The target was a bacterial SRPBCC family protein: MATIRSHARVHRNADDVWKVIGDPTRIVQWFPGVTAVTVEDNIRTLTLAAGLPVFEEIVTLDNRMRRFQYRITGPLPVKYHLGTMDVIEDGEPGCLLMYSTEISPDPMAFVLDGVISEGIENLARMLNDHTEDER

The starting binder was a nanobody, numbered sequentially along its chain: QVQLQESGGGLVQAGGSLRLSCAASGRTLSSYKFGWFRQAPGTEREFVAAIRWSSGSTYYADSVKGRFTISIDKAKNTVYLQMNSLKPEDTAVYYCAAARSSFLLDLDIYWGQGTQVTVSS

Computed backbone of the complex, before any changes:
Amino acid sequence: MATIRSHARVHRNADDVWKVIGDPTRIVQWFPGVTAVTVEDNIRTLTLAAGLPVFEEIVTLDNRMRRFQYRITGPLPVKYHLGTMDVIEDGEPGCLLMYSTEISPDPMAFVLDGVISEGIENLARMLNDHTEDER
Amino acid sequence: QVQLQESGGGLVQAGGSLRLSCAASGRTLSSYKFGWFRQAPGTEREFVAAIRWSSGSTYYADSVKGRFTISIDKAKNTVYLQMNSLKPEDTAVYYCAAARSSFLLDLDIYWGQGTQVTVSS
């Protein structure tokens, strides 16, 4: 079992950030390499570059705490996976994004480590460089 | 894609030192991260250390922190694991591994064939 954790600061209010993170279908907008997404009930299916699918179960979607958790159910050869994203208000115009993953076996943590940090860095860059999300 | 070959394993007394080498070949090695794993009989392959080619950033398992050092010689396309203060529990087959630094390219992991390290008490 390994834990991977990355964080990033965003200079926007937490509710605006949560409109992106708290919507499971928006991952295609910010996670590098995701080309398509479908969500049906609590099952999220991602299509990666080169057409590789990733199947996920939404475990937690809590709008009050601003916490989103999911787990990979296949086809990646994980024994255990739990991804967690938190949006934490810091009392200034801004918030802290936390992205952590509990994962086994160790080789899967090695493969995914750069993925987690790249995803949150790209999201923070997009949110810090763009205007507020409008309808 | 990437081929990896380990060398430098052997028998060493507890408290001793050993340096493992991993010769890497392939295109665009700068887009890869490299790591060392180890496996004792009847156990799962466990993480030891990792390094990113481009940045030189390193990360270590707690069990080896302060004793082991991972490094890269970019001119020789070689990843090293310097192992100091060796203990009997470090006895394992050591594997070099490579993966893309970004999943945009692929999610594969490439392995060497392994080199045996045996630490006698």

All structures and effects on binding were computed rather than measured, and may be mistaken.

The first trial changed the binder's lysine 33 to methionine in CDR1, and serine 102 to alanine, phenylalanine 103 to aspartate and leucine 104 to tyrosine in CDR3. Lys33 had hydrogen-bonded to the backbone of target Phe110 and Val111, and Ser102 to target Glu118. Phe103 had rested against target Phe31, Leu48 and Val115, and Leu104 against target Pro32 and Gly33. The variant was a far poorer predicted binder. No reliable pose emerged, but losing hydrogen bonds and putting charge into a hydrophobic patch were plausible causes.

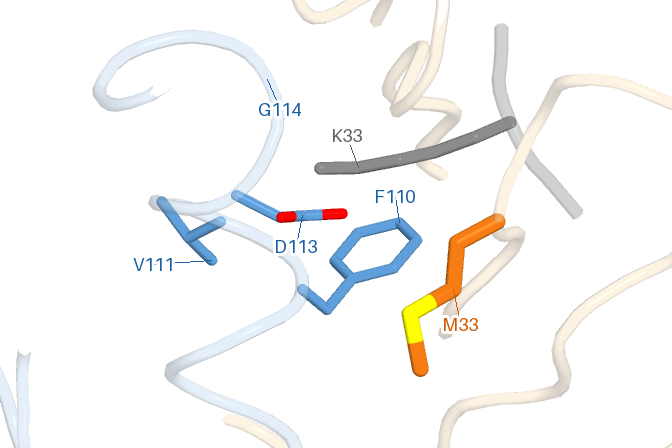
Lysine 33 to methionine, with the old side chain gray, the new one orange, and target Phe110, Val111, Asp113 and Gly114 blue. Dashes in these pictures mark polar contacts in a single prediction; the text follows the consensus of the predictions, so the two can differ.

Trial 2 changed alanine 50 to lysine in CDR2, beside target Phe110, and leucine 104 to alanine, beside target Pro32 and Gly33. The pair was predicted to strengthen binding and was kept in the parent sequence, the best design so far. Lys50 still touched Phe110 and added a salt bridge to target Asp113, which probably outweighed the smaller Ala104 losing touch with Pro32.

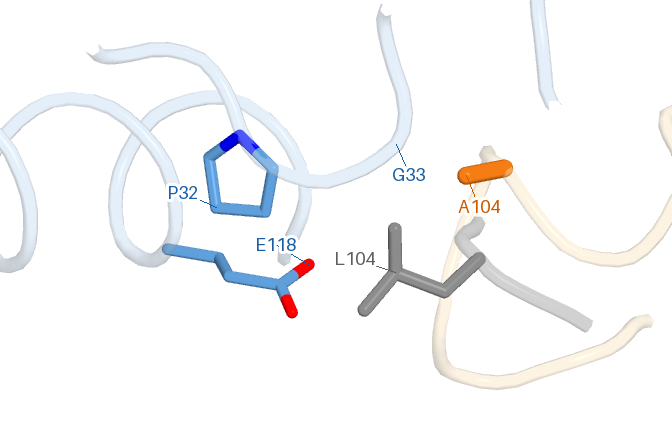
Leucine 104 to alanine, near target Pro32, Gly33 and Glu118.

Trial 3 combined phenylalanine 34 to alanine with alanine 99 to phenylalanine. Phe34 had only grazed target Phe110, whereas Ala99 in CDR3 had packed against it. Predicted binding weakened sharply. Phe99 additionally reached target Val111 and Val115, so lost contacts were not the explanation. The ring may have crowded the site, or removing Phe34 may have loosened the nanobody's core.

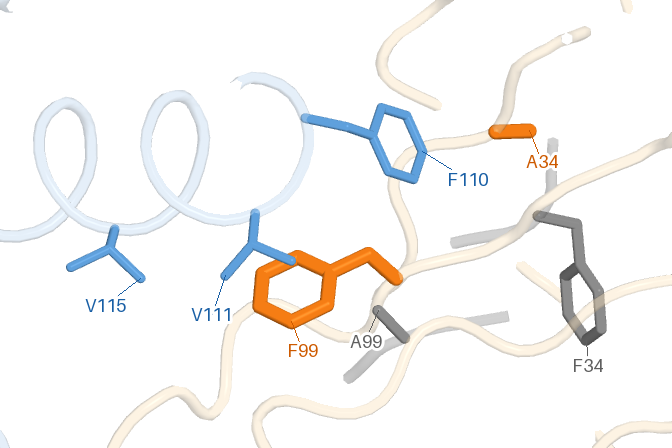
Alanine 99 to phenylalanine and phenylalanine 34 to alanine, with target Phe110, Val111 and Val115.

In trial 4, the CDR3 replacements were alanine 98 to valine, phenylalanine 103 to asparagine and isoleucine 109 to methionine. Ala98 had been peripheral, Phe103 had occupied the hydrophobic patch, and Ile109 had covered target Pro107, Phe110 and Val111. The result was a poorer predicted binder. Met109 preserved those contacts, but Asn103 left the patch and made a backbone hydrogen bond to target Glu118, apparently poor compensation for an aromatic ring.

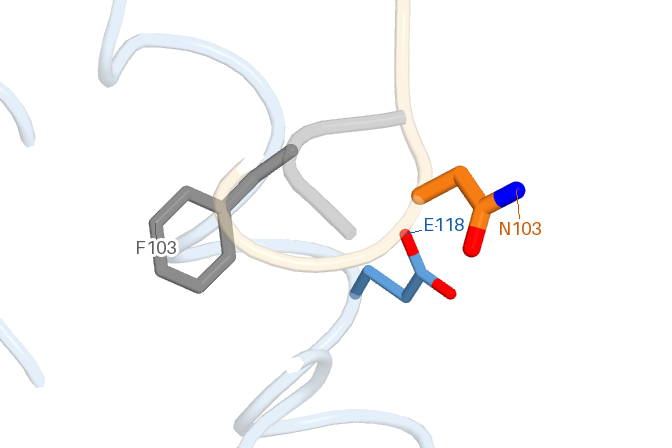
Phenylalanine 103 to asparagine near target Glu118, with the old binder overlaid on the new pose.

Trial 5 changed aspartate 106 to phenylalanine, at the edge of target Leu52, and isoleucine 109 to alanine, over target Pro107, Phe110 and Val111. This was predicted to weaken binding. Phe106 found no stable partner and Ala109 merely brushed Val111, suggesting that position 109 needed a larger hydrophobic side chain.

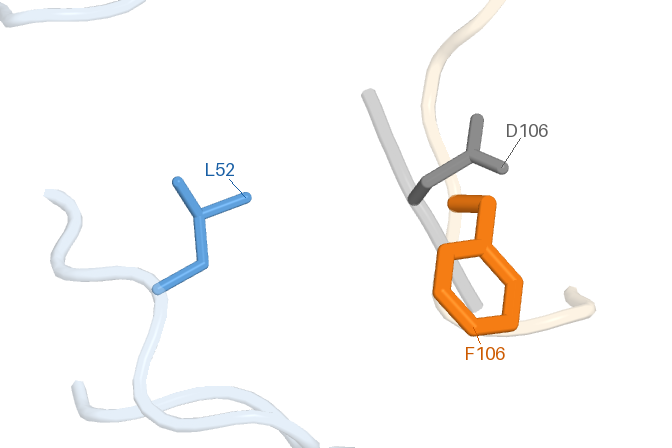
Binder aspartate 106 to phenylalanine, with target Leu52.

Trial 6 brought together serine 31 to asparagine, serine 101 to valine, phenylalanine 103 to tryptophan and aspartate 108 to glycine. Only Phe103 had made substantial contact, with target Phe31, Leu48 and Val115. The variant was a better predicted binder and became the parent sequence. Trp103 retained those partners and added target Val54 and Leu112, while binder Ala104 formed a backbone-to-backbone hydrogen bond with target Ala50. The larger indole probably filled the patch more fully, though the other replacements may have helped shape the loops.

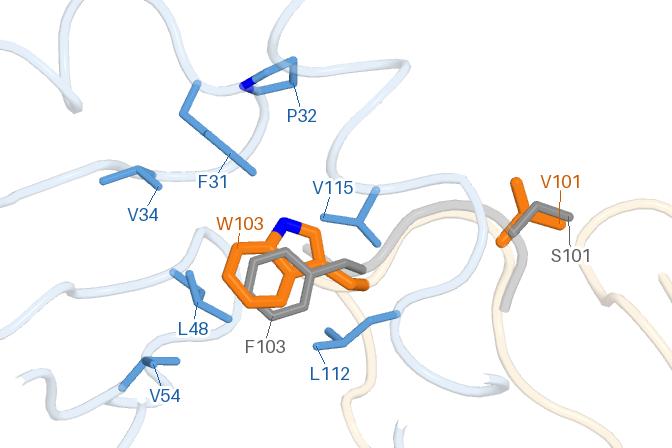
Phenylalanine 103 to tryptophan and serine 101 to valine, with target Phe31, Leu48, Val54, Leu112 and Val115.

Trial 7 changed phenylalanine 34 to lysine and glycine 35 to aspartate, two CDR1 residues that had lightly touched target Phe110. Binding was predicted to weaken greatly. Asp35 now pressed against that ring, while binder Lys50 lost it and framework Phe47 stopped packing against target Asp106. Charges were probably costly in such enclosed, nonpolar surroundings.

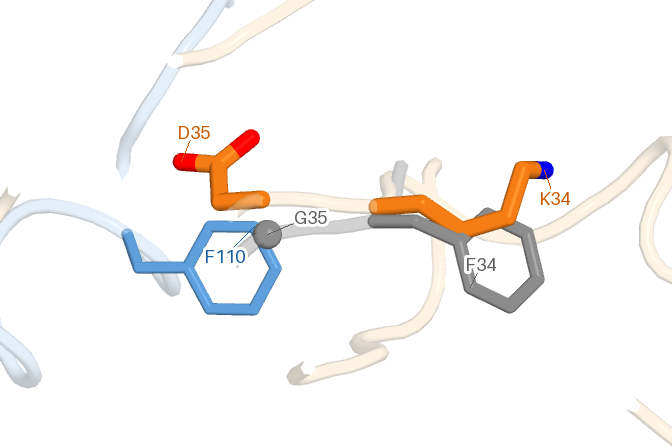
Glycine 35 to aspartate and phenylalanine 34 to lysine, beside target Phe110.

The replacements in trial 8 were glycine 35 to asparagine, leucine 105 to tyrosine and leucine 107 to aspartate. The first two residues had made marginal contacts, while Leu107 had lain against target Leu48, Leu52 and Leu76. A much poorer predicted binder resulted. Asn35 met target Phe110 and Tyr105 met target Ala49, but Asp107 abandoned the leucine cluster, which presumably offered nothing to a carboxylate.

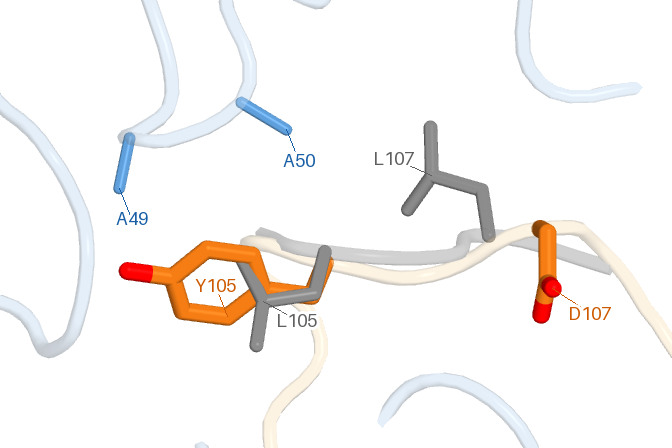
Leucine 107 to aspartate and leucine 105 to tyrosine near target Ala49 and Ala50, with the old binder overlaid on the new pose.

Trial 9 changed lysine 50 to alanine, tryptophan 103 to phenylalanine, alanine 104 to phenylalanine and leucine 107 to isoleucine. On the target, these residues had respectively engaged Asp113, the hydrophobic patch, the Ala50 backbone and the leucine cluster. The set was predicted to weaken binding markedly. Ile107 held the cluster, but the salt bridge, the backbone hydrogen bond and the contacts with target Phe31 and Val54 disappeared, losses that probably added up.

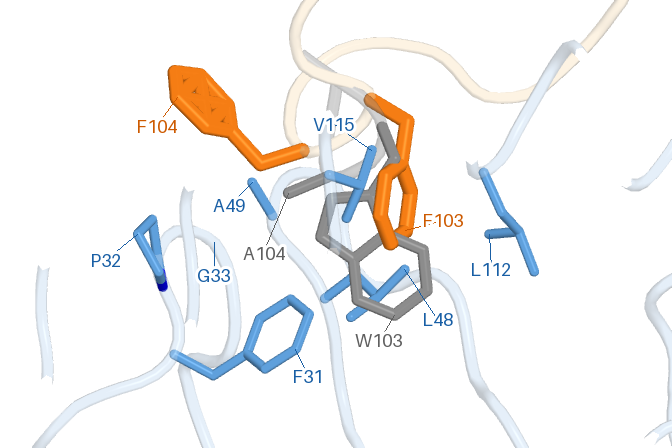
Tryptophan 103 to phenylalanine and alanine 104 to phenylalanine, with target Phe31, Gly33, Leu48, Leu112 and Val115.

Trial 10 introduced alanine 98 to tryptophan, alanine 99 to leucine, tryptophan 103 to phenylalanine and leucine 107 to tryptophan. The alanines had bordered target Phe110, and the other two residues had shared target Leu48. Predicted binding was far weaker. Phe103 lacked the contact with target Phe31, Trp107 lost Leu48, and binder Lys33 lost its hydrogen bond to target Val111. The redistributed bulk may have kept CDR3 from seating properly.

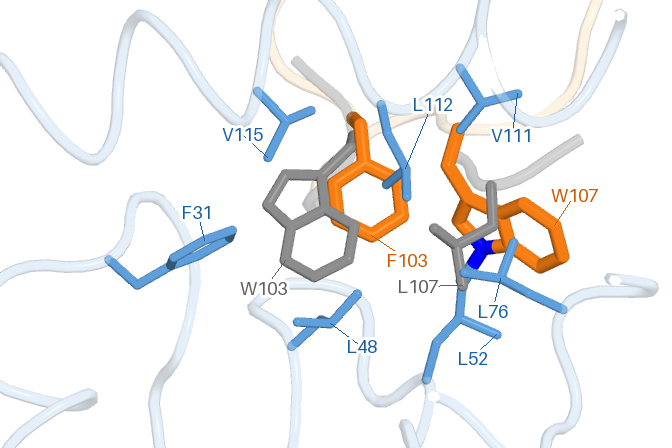
Tryptophan 103 to phenylalanine and leucine 107 to tryptophan, with target Phe31, Leu48, Leu52, Leu76 and Val111.

Trial 11 changed glycine 35 to methionine, alanine 99 to leucine and alanine 104 to isoleucine. Gly35 and Ala99 had adjoined target Phe110, and Ala104 had contacted target Gly33, Leu48 and Ala50. This variant was a much poorer predicted binder. It could not be placed on the target with confidence, so crowding around Phe110 was only a possible explanation.

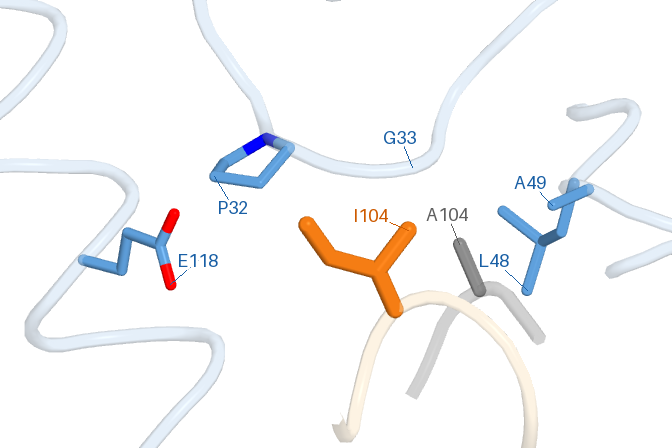
Alanine 104 to isoleucine, with target Pro32, Gly33, Leu48 and Ala49.

Trial 12 combined arginine 100 to proline, aspartate 106 to glycine and leucine 107 to phenylalanine. Of these CDR3 residues, only Leu107 had steady partners, in the target's leucine cluster. The replacements were predicted to strengthen binding and entered the parent sequence. Phe107 touched the same leucines, and binder Ser102 hydrogen-bonded to target Glu118, although Trp103 lost target Val54. The ring may have fitted the cluster more snugly, or proline and glycine may have favored the bound loop shape.

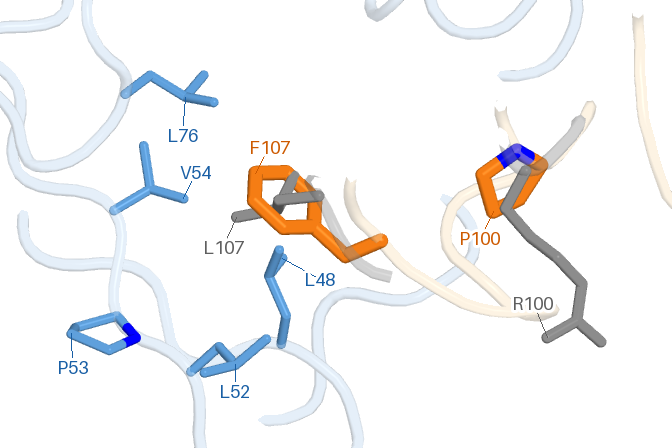
Leucine 107 to phenylalanine and arginine 100 to proline, with target Leu48, Leu52 and Leu76.

Trial 13 changed arginine 52 to asparagine, alanine 98 to phenylalanine, valine 101 to lysine and phenylalanine 107 to leucine. Phe107 had covered the leucine cluster, while the others had only skimmed the target. Predicted binding weakened. Leu107 fell short of target Leu52, consistent with an advantage for phenylalanine, although that replacement was not isolated.

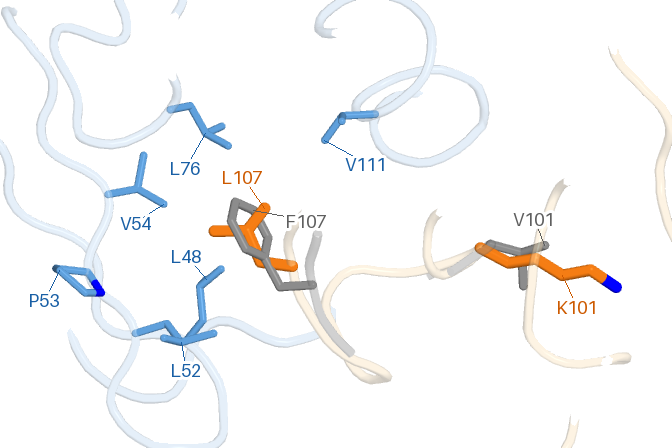
Phenylalanine 107 to leucine and valine 101 to lysine, with target Leu48, Leu52 and Leu76.

Trial 14 paired lysine 33 to leucine with phenylalanine 34 to arginine. Lys33 had hydrogen-bonded to the backbone of target Phe110, Val111 and Asp113, whereas Phe34 had scarcely reached the target. The pair made a far poorer predicted binder. Leu33 lay against Phe110 and Asp113 but could donate no side-chain hydrogen bonds. That loss probably mattered, and Arg34 may also have disturbed the fold.

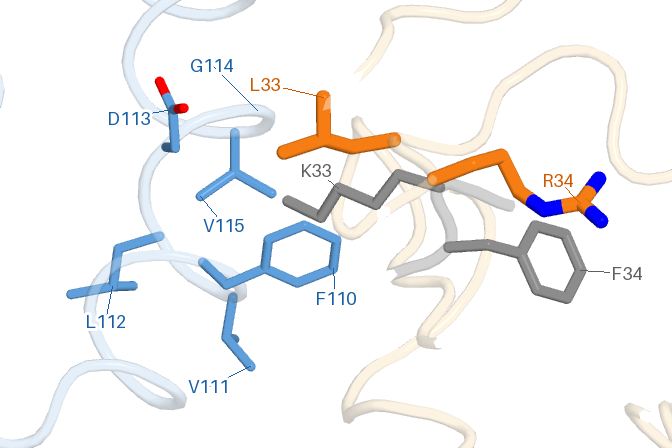
Lysine 33 to leucine and phenylalanine 34 to arginine, along target Phe110 through Val115.

In trial 15, the replacements were alanine 98 to proline, serine 102 to threonine and phenylalanine 107 to methionine. Ala98 had grazed target Phe110, Ser102 had bonded to target Glu118, and Phe107 had covered the leucine cluster. Binding was predicted to weaken severely. All these contacts survived and explained little, though binder Ile109 lost target Pro107. Proline may have distorted the base of CDR3.

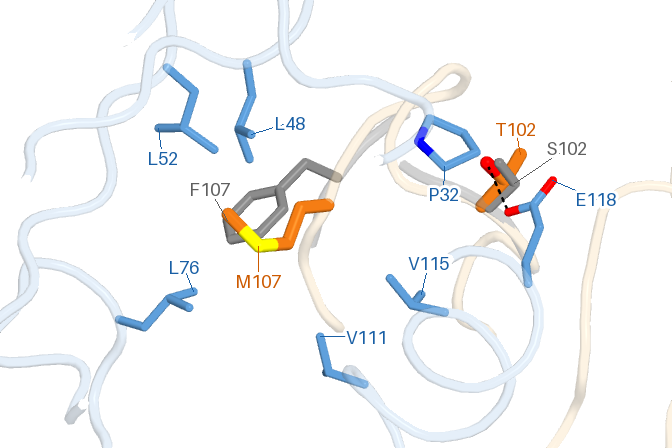
Phenylalanine 107 to methionine and serine 102 to threonine, with target Leu48, Leu52, Leu76 and Glu118.

Trial 16 changed glycine 35 to serine and valine 101 to tyrosine. Gly35 had lightly touched target Phe110, and Val101 had skirted target Gly114, Val115 and Glu118. Predicted binding was essentially unchanged, and the parent sequence was retained. Ser35 packed against Phe110, apparently small enough to fit, while Tyr101 remained peripheral.

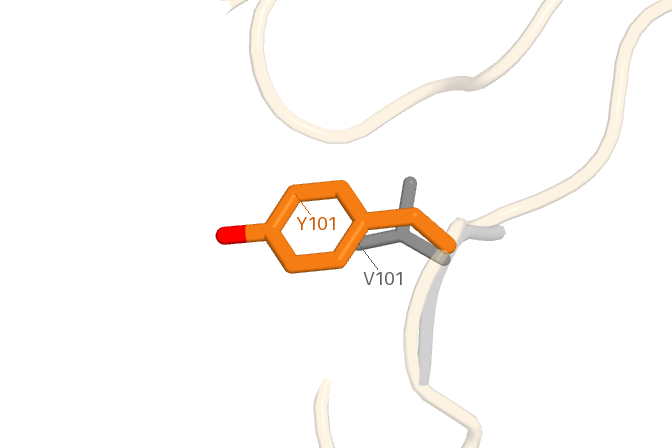
Valine 101 to tyrosine, with no target residue near enough to be drawn.

Trial 17 combined lysine 33 to threonine, phenylalanine 34 to tyrosine, glycine 35 to leucine and serine 102 to aspartate. The CDR1 residues had bordered target Phe110, with Lys33 bonding to its backbone, and Ser102 had bonded to target Glu118. The variant was a far poorer predicted binder. Its pose shifted, Thr33 and Asp102 disengaged, and framework Glu44 and Phe47 lost their respective bonds to target Lys79 and Asp106. Crowding by Leu35 and repulsion between Asp102 and the target's glutamate may both have contributed.

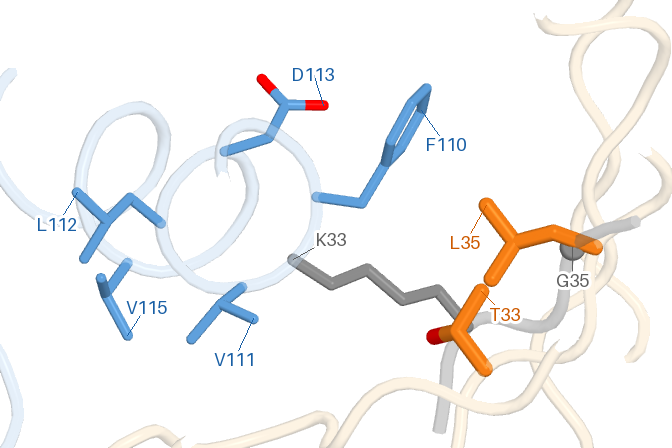
Lysine 33 to threonine and glycine 35 to leucine, with target Phe110, Val111 and Asp113.

Trial 18 changed lysine 33 to arginine, arginine 52 to asparagine, alanine 97 to isoleucine and tryptophan 103 to threonine. Lys33 had held the target backbone and Trp103 the hydrophobic patch, while the others had made glancing contacts. These replacements were predicted to weaken binding greatly. Arg33 kept a hydrogen bond only to target Phe110. Thr103 bonded to the backbone of target Pro32 but lost target Phe31, Leu48 and Leu112, so both anchors were probably compromised.

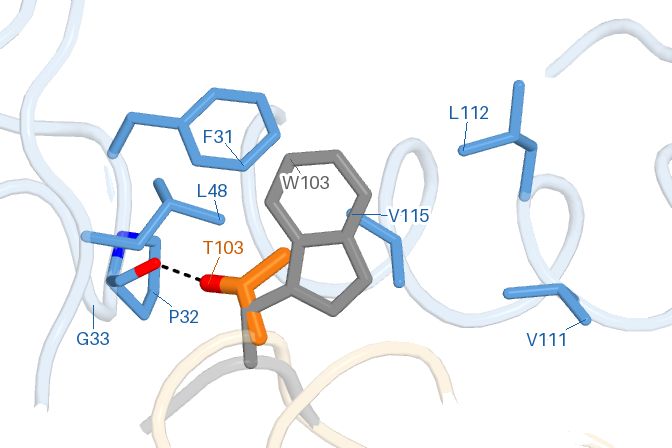
Tryptophan 103 to threonine, with target Phe31, Pro32, Leu48, Leu112 and Val115.

The best design overall carried the replacements of trials 2, 6 and 12 and was a far better predicted binder than the starting nanobody: QVQLQESGGGLVQAGGSLRLSCAASGRTLSNYKFGWFRQAPGTEREFVAKIRWSSGSTYYADSVKGRFTISIDKAKNTVYLQMNSLKPEDTAVYYCAAAPVSWALGFGIYWGQGTQVTVSS

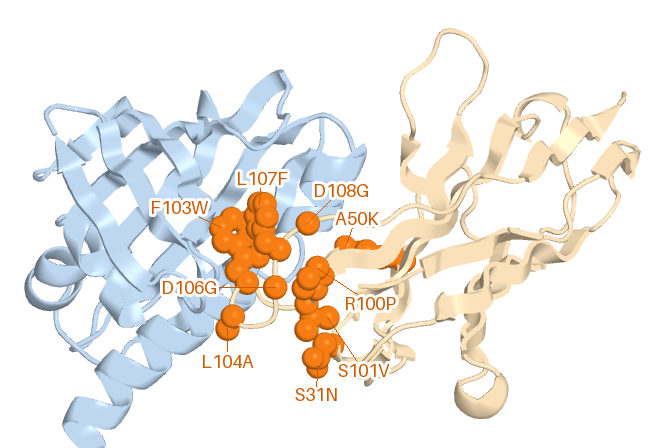
The final complex, with the target pale blue, the binder pale orange and the side chains that differ from the start as orange spheres.

The predictions favored a binder that enclosed target Phe110 without crowding it, using Phe37, Ala99 and Ile109, with glycine or serine at position 35. They favored aromatic CDR3 side chains on the target's hydrophobic surfaces: Trp103 against Phe31, Leu48, Leu112 and Val115, and Phe107 against Leu48, Leu52 and Leu76, with a small residue at binder position 104. The preferred polar anchors were Lys33 to the target backbone, Lys50 to target Asp113 and Ser102 to target Glu118, supported by framework Glu44 and Phe47. Although replacements were never tested singly, the predictions argued against replacing binder Lys33 or Phe34, adding bulk at 35, 98 or 99, shrinking 109, or putting small polar or charged side chains at 103 or 107.